# Tuning a minibinder against a DUF4166 protein

The surface this binder covers is a stretch of β-strands and neighbouring loops, where hydrophobic side chains lie among polar and charged ones. It belongs to a DUF4166 domain-containing protein from Alphaproteobacteria. Nothing here is measured: structures and binding effects alike are computed predictions.

Target sequence: MKQACRQIHPQDVVPDYRFHDLVGEKAWNTLPVSVRRRFGKRLKGGASVVYQGVVVSMRRNLAGFFLSQLARLIGGPLPHDLSSVRQPAVVSVTEDCAGDGQFWIRQYGRASGFPQVIHSSKRFSGPTGIEEYIGAGLGIALRVGINQNGLSFKSDHYFLQIRNRKLRLPAWLSPGALTISHRDLGKTRFLFSLTLKSRLFGELVHQDALFHDMEQ

Starting binder sequence: QSDEYSSEDRILFFLGLTKNHKVDKKDKELLRAMRTVSIEFGKENGFFDEDDDDDEDDDEYYKKIEELADAIDKAIEKLKKKDDDDDFDDYL

Predicted starting complex, target first:
């Protein structure tokens, strides 16, 4: 067997308490079992969890479009192509053993051309307990909370990491308030939502994507 | 389109480049079914029509999302049943 790039097997999974610890036992126990399973496992040996789905909704205003084009300089961390609506989407999550976190790769199909591929990494560190690194040293300290049938991740502040230093960005340098949510819909389906809102320019970007959790 | 690579084929190409997941026939069939159902649902319901300026409330929006999810579930069940009984007479 020359390639061991198998899907997730039960023996490749160990308990993950990092999200549990961030939200607390009481809040964790209010979550659907499916959500606790998705966020309560760690992967071994470079294995990944893959979720497949479709983009349901995509909105952006002029400022949001501009920001998304500028964001391409650091790897394009914002979805921006309205032609992704109705197109397939795939998310893969892999353990980052070196950084004690996760690598996220999100792919959003387009009506034509190659998918928009968005890379980011989460680290369970910093003053809020979890950070998202989105390219070129730019990161977001996130607050994890409970939403309707799932988890929410809301930006606390943005920072720029240069070598060993984290420079917290002032509010006027920040692109806006980011909310990412994972909302369980039952029957192994969930809704991923991303919203970026600016106090000055309003809702810059919004995306909903519907995913199916392909369990064994 | 003369290129003949669908959106799902392109996504699966990149997914297959990672060492983390082996792309197989089921992945392709599944993603294709999801895309097909999503497009058909949008045409029938106007759900994805960006020209609509309807001020639909959140409850109606999420109801439509659940309906789409149900439609996709039915297509997935068809694929699973067909795959499990691949050798029999499910030719209807």
């Amino acid at each position: 067997m020359k390639q061991a790039c198998r899907q997730i097997h039960p023996q490749d999974v160990v308990p993950d308490y990092r999200f549990h610890d961030l939200v607390g036992e009481k809040a964790w126990n209010t979550l659907p079992v499916s959500v606790r399973r998705r966020f309560g496992k760690r992967l071994k040996g470079g294995a990944s969890v893959v979720y497949q789905g479709v983009v349901v909704s995509m909105r952006r205003n002029l400022a949001g479009f501009f920001l998304s084009q500028l964001a391409r300089l650091i790897g394009g961390p914002l979805p921006h192509d309205l032609s992704s609506v109705r197109q397939p989407a795939v998310v893969s999550v892999t353990e980052d053993c070196a950084g004690d976190g996760q690598f996220w790769i999100r792919q959003y199909g387009r009506a034509s051309g190659f998918p928009q591929v968005i890379h980011s990494s989460k680290r369970f560190s910093g003053p809020t307990g979890i950070e998202e690194y989105i390219g070129a040293g730019l990161g977001i300290a996130l607050r994890v909370g409970i939403n309707q049938n799932g988890l929410s991740f809301k930006s606390d502040h943005y920072f720029l990491q240069i070598r060993n230093r984290k420079l917290r960005l002032p509010a006027w340098l920040s692109p806006g308030a980011l909310t990412i949510s994972h909302r369980d819909l039952g029957k192994t389906r969930f809704l991923f939502s991303l919203t970026l809102k600016s106090r000055l320019f309003g809702e810059l970007v919004h995306q909903d994507a519907l995913f199916h959790d392909m369990e064994q | 389109q003369s290129d003949e690579y669908s959106s799902e084929d392109r996504i699966l190409f990149f997914l297959g480049l990672t060492k983390n997941h082996k792309v197989d026939k089921k992945d392709k069939e599944l993603l294709r079914a999801m895309r097909t159902v999503s497009i058909e649902f949008g045409k029938e319901n106007g759900f994805f029509d960006e020209d609509d300026d309807d001020d639909e409330d959140d409850d109606e929006y999420y109801k439509k999302i659940e309906e789409l999810a149900d439609a996709i579930d039915k297509a997935i069940e068809k694929l699973k049943k067909k795959d499990d009984d691949d050798d029999f007479d499910d030719y209807l």

All mutations are in the binder. Each variant is built on and compared with the current lead, initially the starting design.

## p.Lys22Phe and p.Ile76Gln

Binder loop residue Lys22 has no steady target contact, while Ile76 in helix 4 rests on target His212. What do phenylalanine and glutamine do here?

Prediction: Computed binding goes down. Phe22 finds no partner and Gln76 only grazes His212. Lost hydrophobic packing may be responsible, though neither mutation is tested alone.

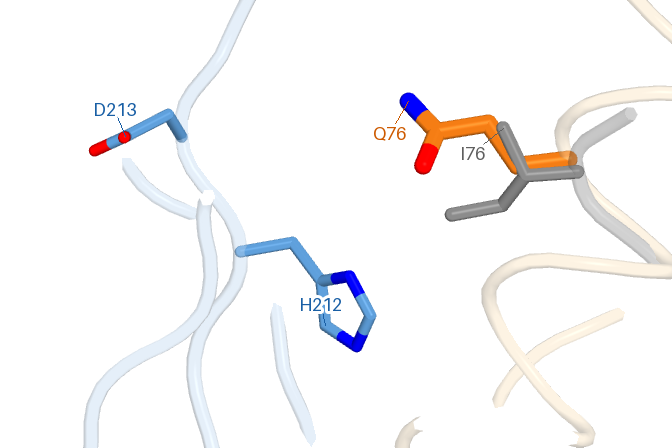
Binder p.Ile76Gln near target His212 and Asp213, with the old side chain gray, the new one orange and target residues blue. Each close-up shows one of several predicted models, with close polar atoms joined by dashes; the text counts only contacts that most of the models share.

## p.Gly42Gln

Gly42 in helix 2 brushes target Arg86. What happens when it gains a side chain?

Prediction: Predicted binding is unchanged. Gln42 packs against Arg86, but binder Phe48 loses that same partner, so the effects may cancel.

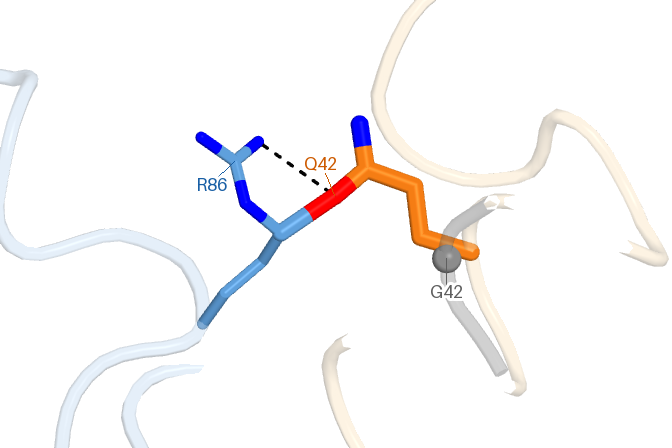
p.Gly42Gln beside target Arg86.

## p.Thr18Tyr

Thr18 in helix 1 makes no lasting target contact. How does a long aromatic residue fare?

Prediction: Computed binding holds steady, although Tyr18 lies against target Ile105 and hydrogen-bonds to His119. Added contacts need not bring a gain.

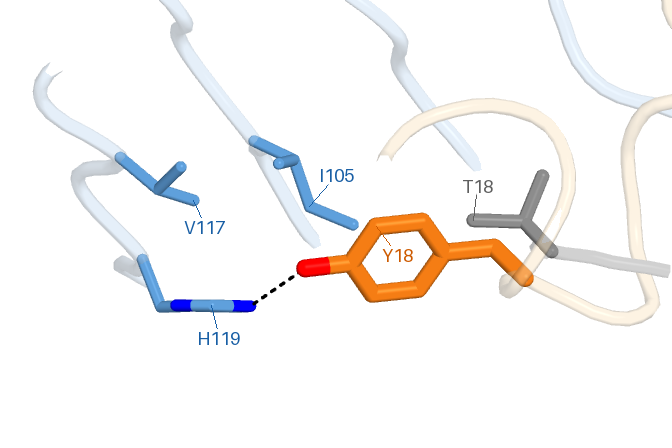
p.Thr18Tyr with target Ile105, Val117 and His119.

## p.Glu66Asp

Glu66 in helix 4 skims target Leu185 and Arg189. Does shortening it matter?

Prediction: Predicted binding stays level. Asp66 keeps the charge and the same faint contacts, which probably explains the tolerance.

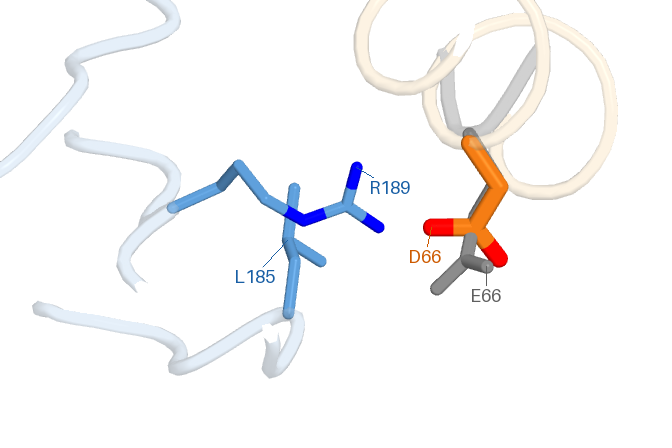
p.Glu66Asp near target Leu185 and Arg189.

## p.Leu30Ile and p.Leu31Tyr

In helix 2, Leu30 lies against target Gln52 and Met214, and Leu31 against Gln52, Pro88 and Val90. What follows from reshaping both?

Prediction: Predicted binding is reduced. Ile30 hardly reaches its partners, while Tyr31 keeps them. Binder Ser38 also loses target Val54, so the bulkier ring may shift the helix, but the two effects cannot be separated.

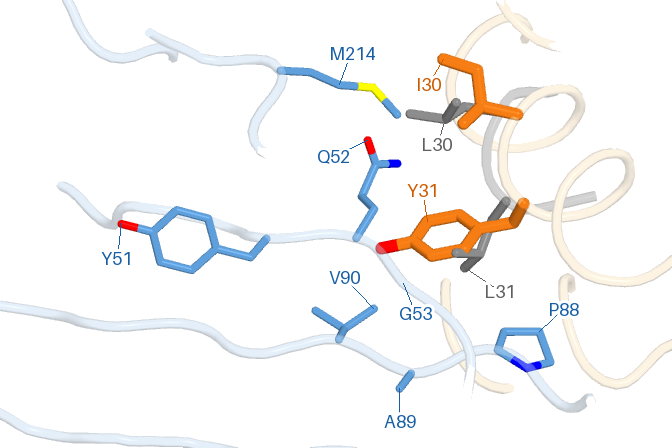
p.Leu30Ile and p.Leu31Tyr with target Gln52, Pro88, Val90 and Met214.

## p.Arg10Thr and p.Leu30Gln

Arg10 in helix 1 touches target Gly113 and Phe114, hydrogen-bonding to the glycine's backbone. Leu30 meets target Gln52 and Met214. What do threonine and glutamine change?

Prediction: Computed binding is about the same. Thr10 gives up the hydrogen bond but settles against Phe114 and Pro115, and Gln30 makes only faint contact. Neither original side chain appears essential.

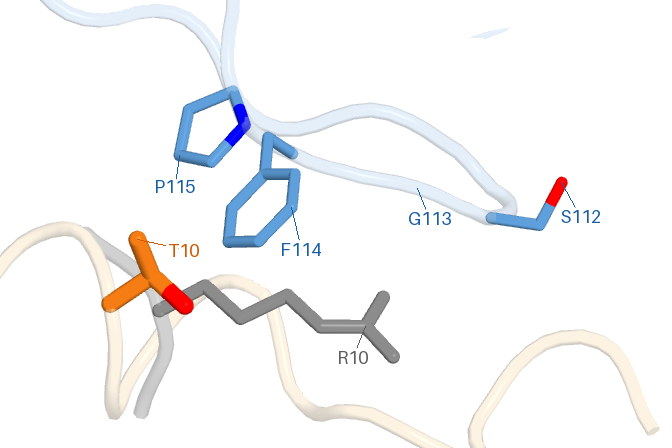
p.Arg10Thr beside target Ser112, Gly113, Phe114 and Pro115.

## p.Ile11Val and p.His21Arg

Ile11 in helix 1 nestles among target Pro88, Val90, Gln107, Gly109 and Pro115, while loop residue His21 covers target Val50. How does this pair fare?

Prediction: Predicted binding is unchanged. Val11 retains Val90, Gln107 and Pro115, and Arg21 just grazes Val50 and Gln52. A smaller branched hydrophobe seems sufficient at position 11.

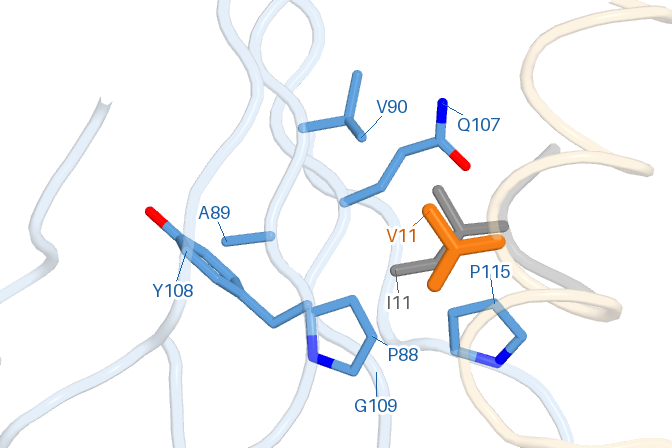
p.Ile11Val among target Pro88, Val90, Gln107 and Pro115.

## p.Glu8Ala

Glu8 in helix 1 scarcely reaches target Pro88. What does trimming it to alanine do?

Prediction: Computed binding goes up, and this variant becomes the current lead. Ala8 also only brushes Pro88, so local contacts do not explain the gain. Elsewhere, binder Glu66 forms a salt bridge with target Arg189 and helix 1 exchanges some contacts. Alanine's preference for helices, or the removal of a charge, may help.

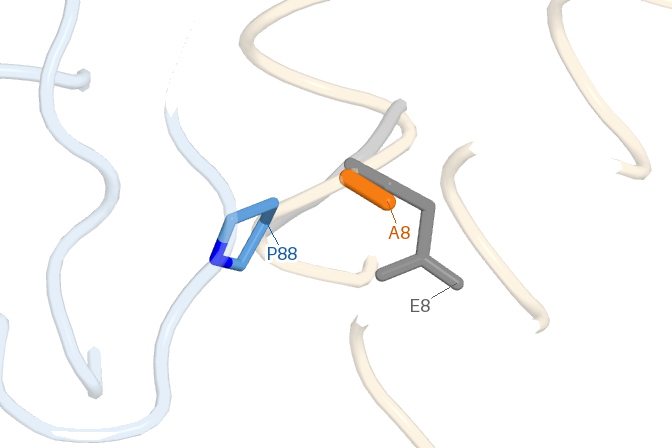
p.Glu8Ala beside target Pro88.

## p.Asp51Asn

Asp51 in helix 3 has no steady partner on the target. Does neutralising it matter?

Prediction: Computed binding stays where it is. Asn51 has no partner either, suggesting that this charge contributes little to the interface.

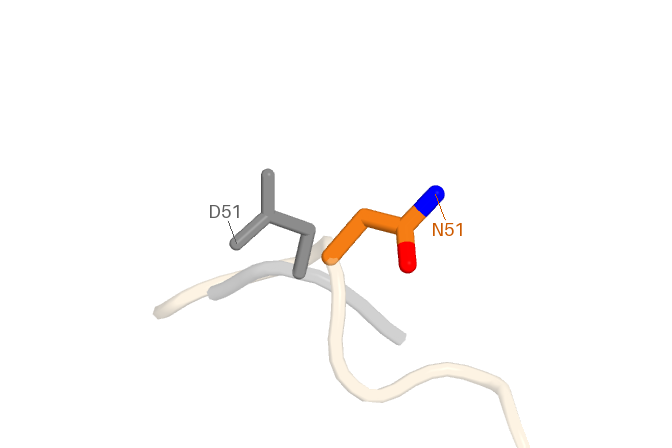
p.Asp51Asn, with no target residue close enough to draw.

## p.Asn20Ser and p.Ile65Phe

Loop residue Asn20 hydrogen-bonds to target Thr94, and Ile65 in helix 4 sits on target Val56 and Leu191. What comes of shrinking one and enlarging the other?

Prediction: Predicted binding is reduced. Ser20 bonds to target Ser48 instead, and Phe65 adds Asp208 to its partners. However, binder Tyr61 loses Val56 and binder Ser38 loses Arg86. The ring may crowd the interface, though the loop mutation could contribute.

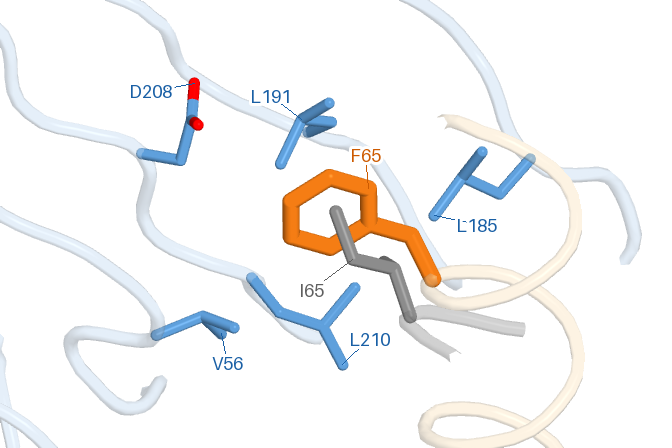
p.Ile65Phe with target Val56, Leu191, Asp208 and Leu210.

## p.Asp27Gln and p.Glu56Gln

In the current lead, Asp27 in helix 2 barely meets target Gln52, and binder loop residue Glu56 has no steady contact. What happens without their charges?

Prediction: Predicted binding is unchanged. Binder Gln27 hydrogen-bonds through its backbone to target Gln52, while binder Gln56 stays unengaged. Both charges look dispensable.

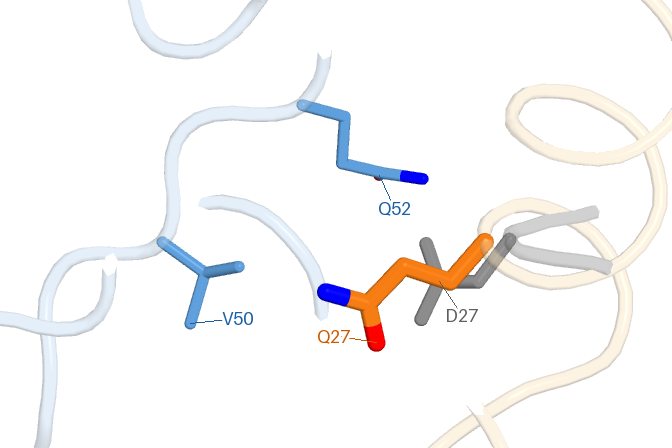
p.Asp27Gln near target Val50 and Gln52.

## p.Lys80Asn

Lys80 in helix 4 makes no persistent target contact. How does a shorter, neutral residue do?

Prediction: Computed binding holds level, probably because Asn80 likewise stays out of the interface.

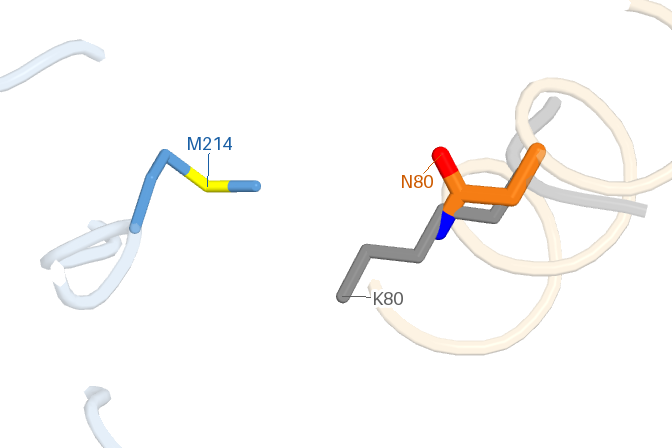
p.Lys80Asn near target Met214.

## p.Tyr62Phe and p.Ile65Ala

In helix 4, Tyr62 leans on target Arg183 and Leu191, and Ile65 on Val56 and Leu191. What follows when both are trimmed?

Prediction: Computed binding goes down sharply, and the binder can no longer be placed reliably. Alanine could leave a hollow over the hydrophobic patch, but the missing tyrosine hydroxyl may also matter.

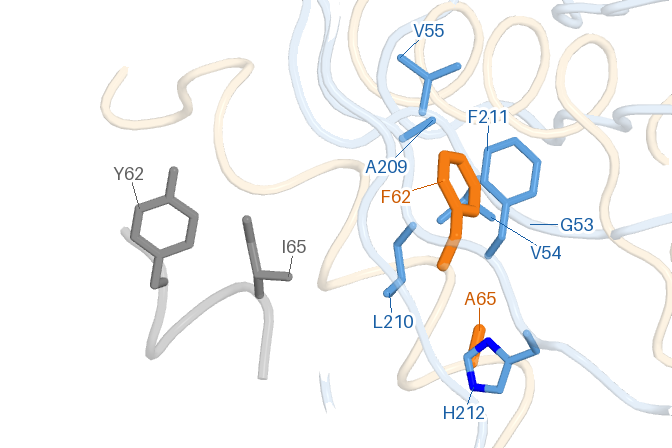
p.Tyr62Phe and p.Ile65Ala laid onto the current lead's pose, with target Val54, Leu210 and His212.

## p.Ile65Val and p.Ala69Gln

Ile65 covers target Val56 and Leu191. One turn along, Ala69 fits against target Arg189 and Leu210. What is the effect of moving bulk from the first position to the second?

Prediction: Predicted binding is greatly reduced, leaving no trustworthy model of the complex. Valine may underfill its site, glutamine may be too long for alanine's space, or both.

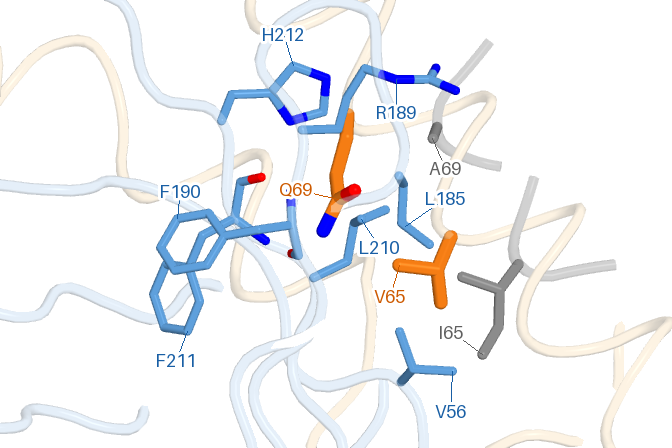
p.Ile65Val and p.Ala69Gln laid onto the current lead's pose, with target Val56, Arg189 and Leu210.

## p.Tyr61Trp and p.Ile76Asn

In helix 4, Tyr61 packs against target Val56 and Asp208 and hydrogen-bonds to Ser57 and Asp208. Ile76 contacts target His212 and Met214. How do tryptophan and asparagine fare?

Prediction: Computed binding goes down steeply, and the binder's placement becomes uncertain. Tryptophan lacks tyrosine's hydroxyl, and asparagine, like glutamine earlier, makes position 76 polar. Either could loosen the helix's hold.

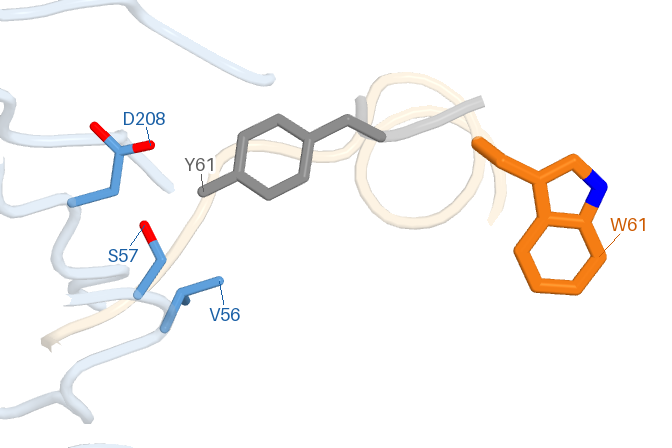
p.Tyr61Trp laid onto the current lead's pose, with target Val56, Ser57 and Asp208.

## p.Arg10His and p.Tyr61Asn

Arg10 now rests on target Ser112 and Gly113, while Tyr61 engages target Val56, Ser57 and Asp208. What do histidine and asparagine bring?

Prediction: Predicted binding is greatly reduced. His10 moves onto Phe114 and Pro115, and Asn61 has no steady contact. Because Thr10 makes the same contacts in a tolerated variant, losing Tyr61 is the likelier cause.

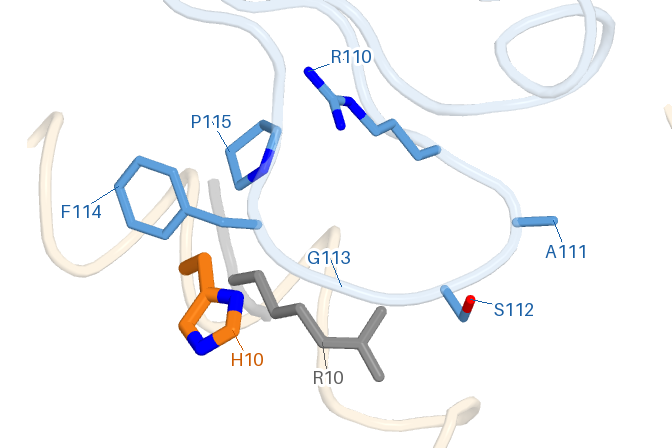
p.Arg10His beside target Ser112, Gly113, Phe114 and Pro115.

## p.Ile11Val and p.Lys19Thr

Ile11 sits among target Pro88, Val90, Gln107, Gly109 and Pro115, while loop residue Lys19 lacks a steady partner. What does this combination do?

Prediction: Predicted binding is improved, making this the current lead. Val11 keeps Val90 and Pro115, Thr19 reaches target Ser48, and binder Arg10 gains hydrogen bonds to the backbone of target Arg110 and Ala111. Helix 1 may be seated better. Val11 brings no gain in its earlier pairing, but partner and background both differ here, so neither mutation can take the credit.

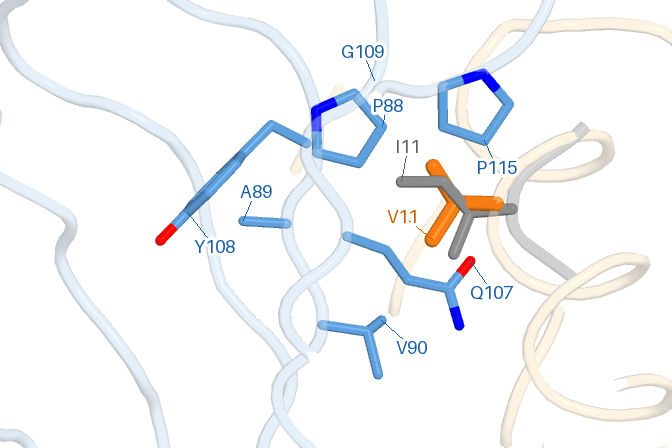
p.Ile11Val with target Pro88, Val90, Gln107 and Pro115.

## The resulting design

The best design overall carries p.Glu8Ala, p.Ile11Val and p.Lys19Thr. Its predicted binding is improved over the start, and its interface is modelled with confidence.

Final binder sequence: QSDEYSSADRVLFFLGLTTNHKVDKKDKELLRAMRTVSIEFGKENGFFDEDDDDDEDDDEYYKKIEELADAIDKAIEKLKKKDDDDDFDDYL

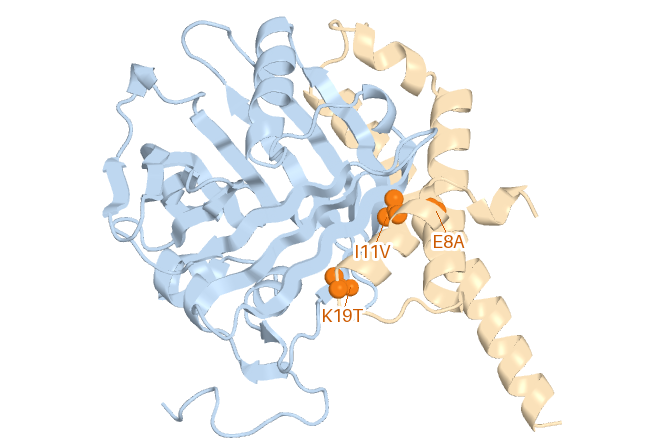
The whole final complex, with the target pale blue, the binder pale orange and side chains that differ from the start as orange spheres.

## What this target wants from a binder

The predictions favor preserving the contact face of helix 4, although the evidence comes largely from paired mutations. Binder Tyr61 offers a ring and hydroxyl to target Val56, Ser57 and Asp208. Tyr62 and the medium-sized Ile65 cover target Leu191, small Ala69 fits against Leu210, and hydrophobic Ile76 meets His212 and Met214. Nearby, binder Glu66, Asp70 and Asp73 form salt bridges with target Arg189.

On helices 1 and 2, the models favor alanine at position 8, a branched hydrophobe at 11 facing target Val90 and Pro115, and leucine at 31 against target Gln52 and Pro88. Threonine at loop position 19 accompanies Val11 in the best design.

The predictions argue against replacing Tyr61, resizing Ile65, enlarging positions 31 or 69, or making 76 polar. Extra contacts from positions 18 and 42, and charge removal at 27, 51, 56 and 80, bring no computed benefit.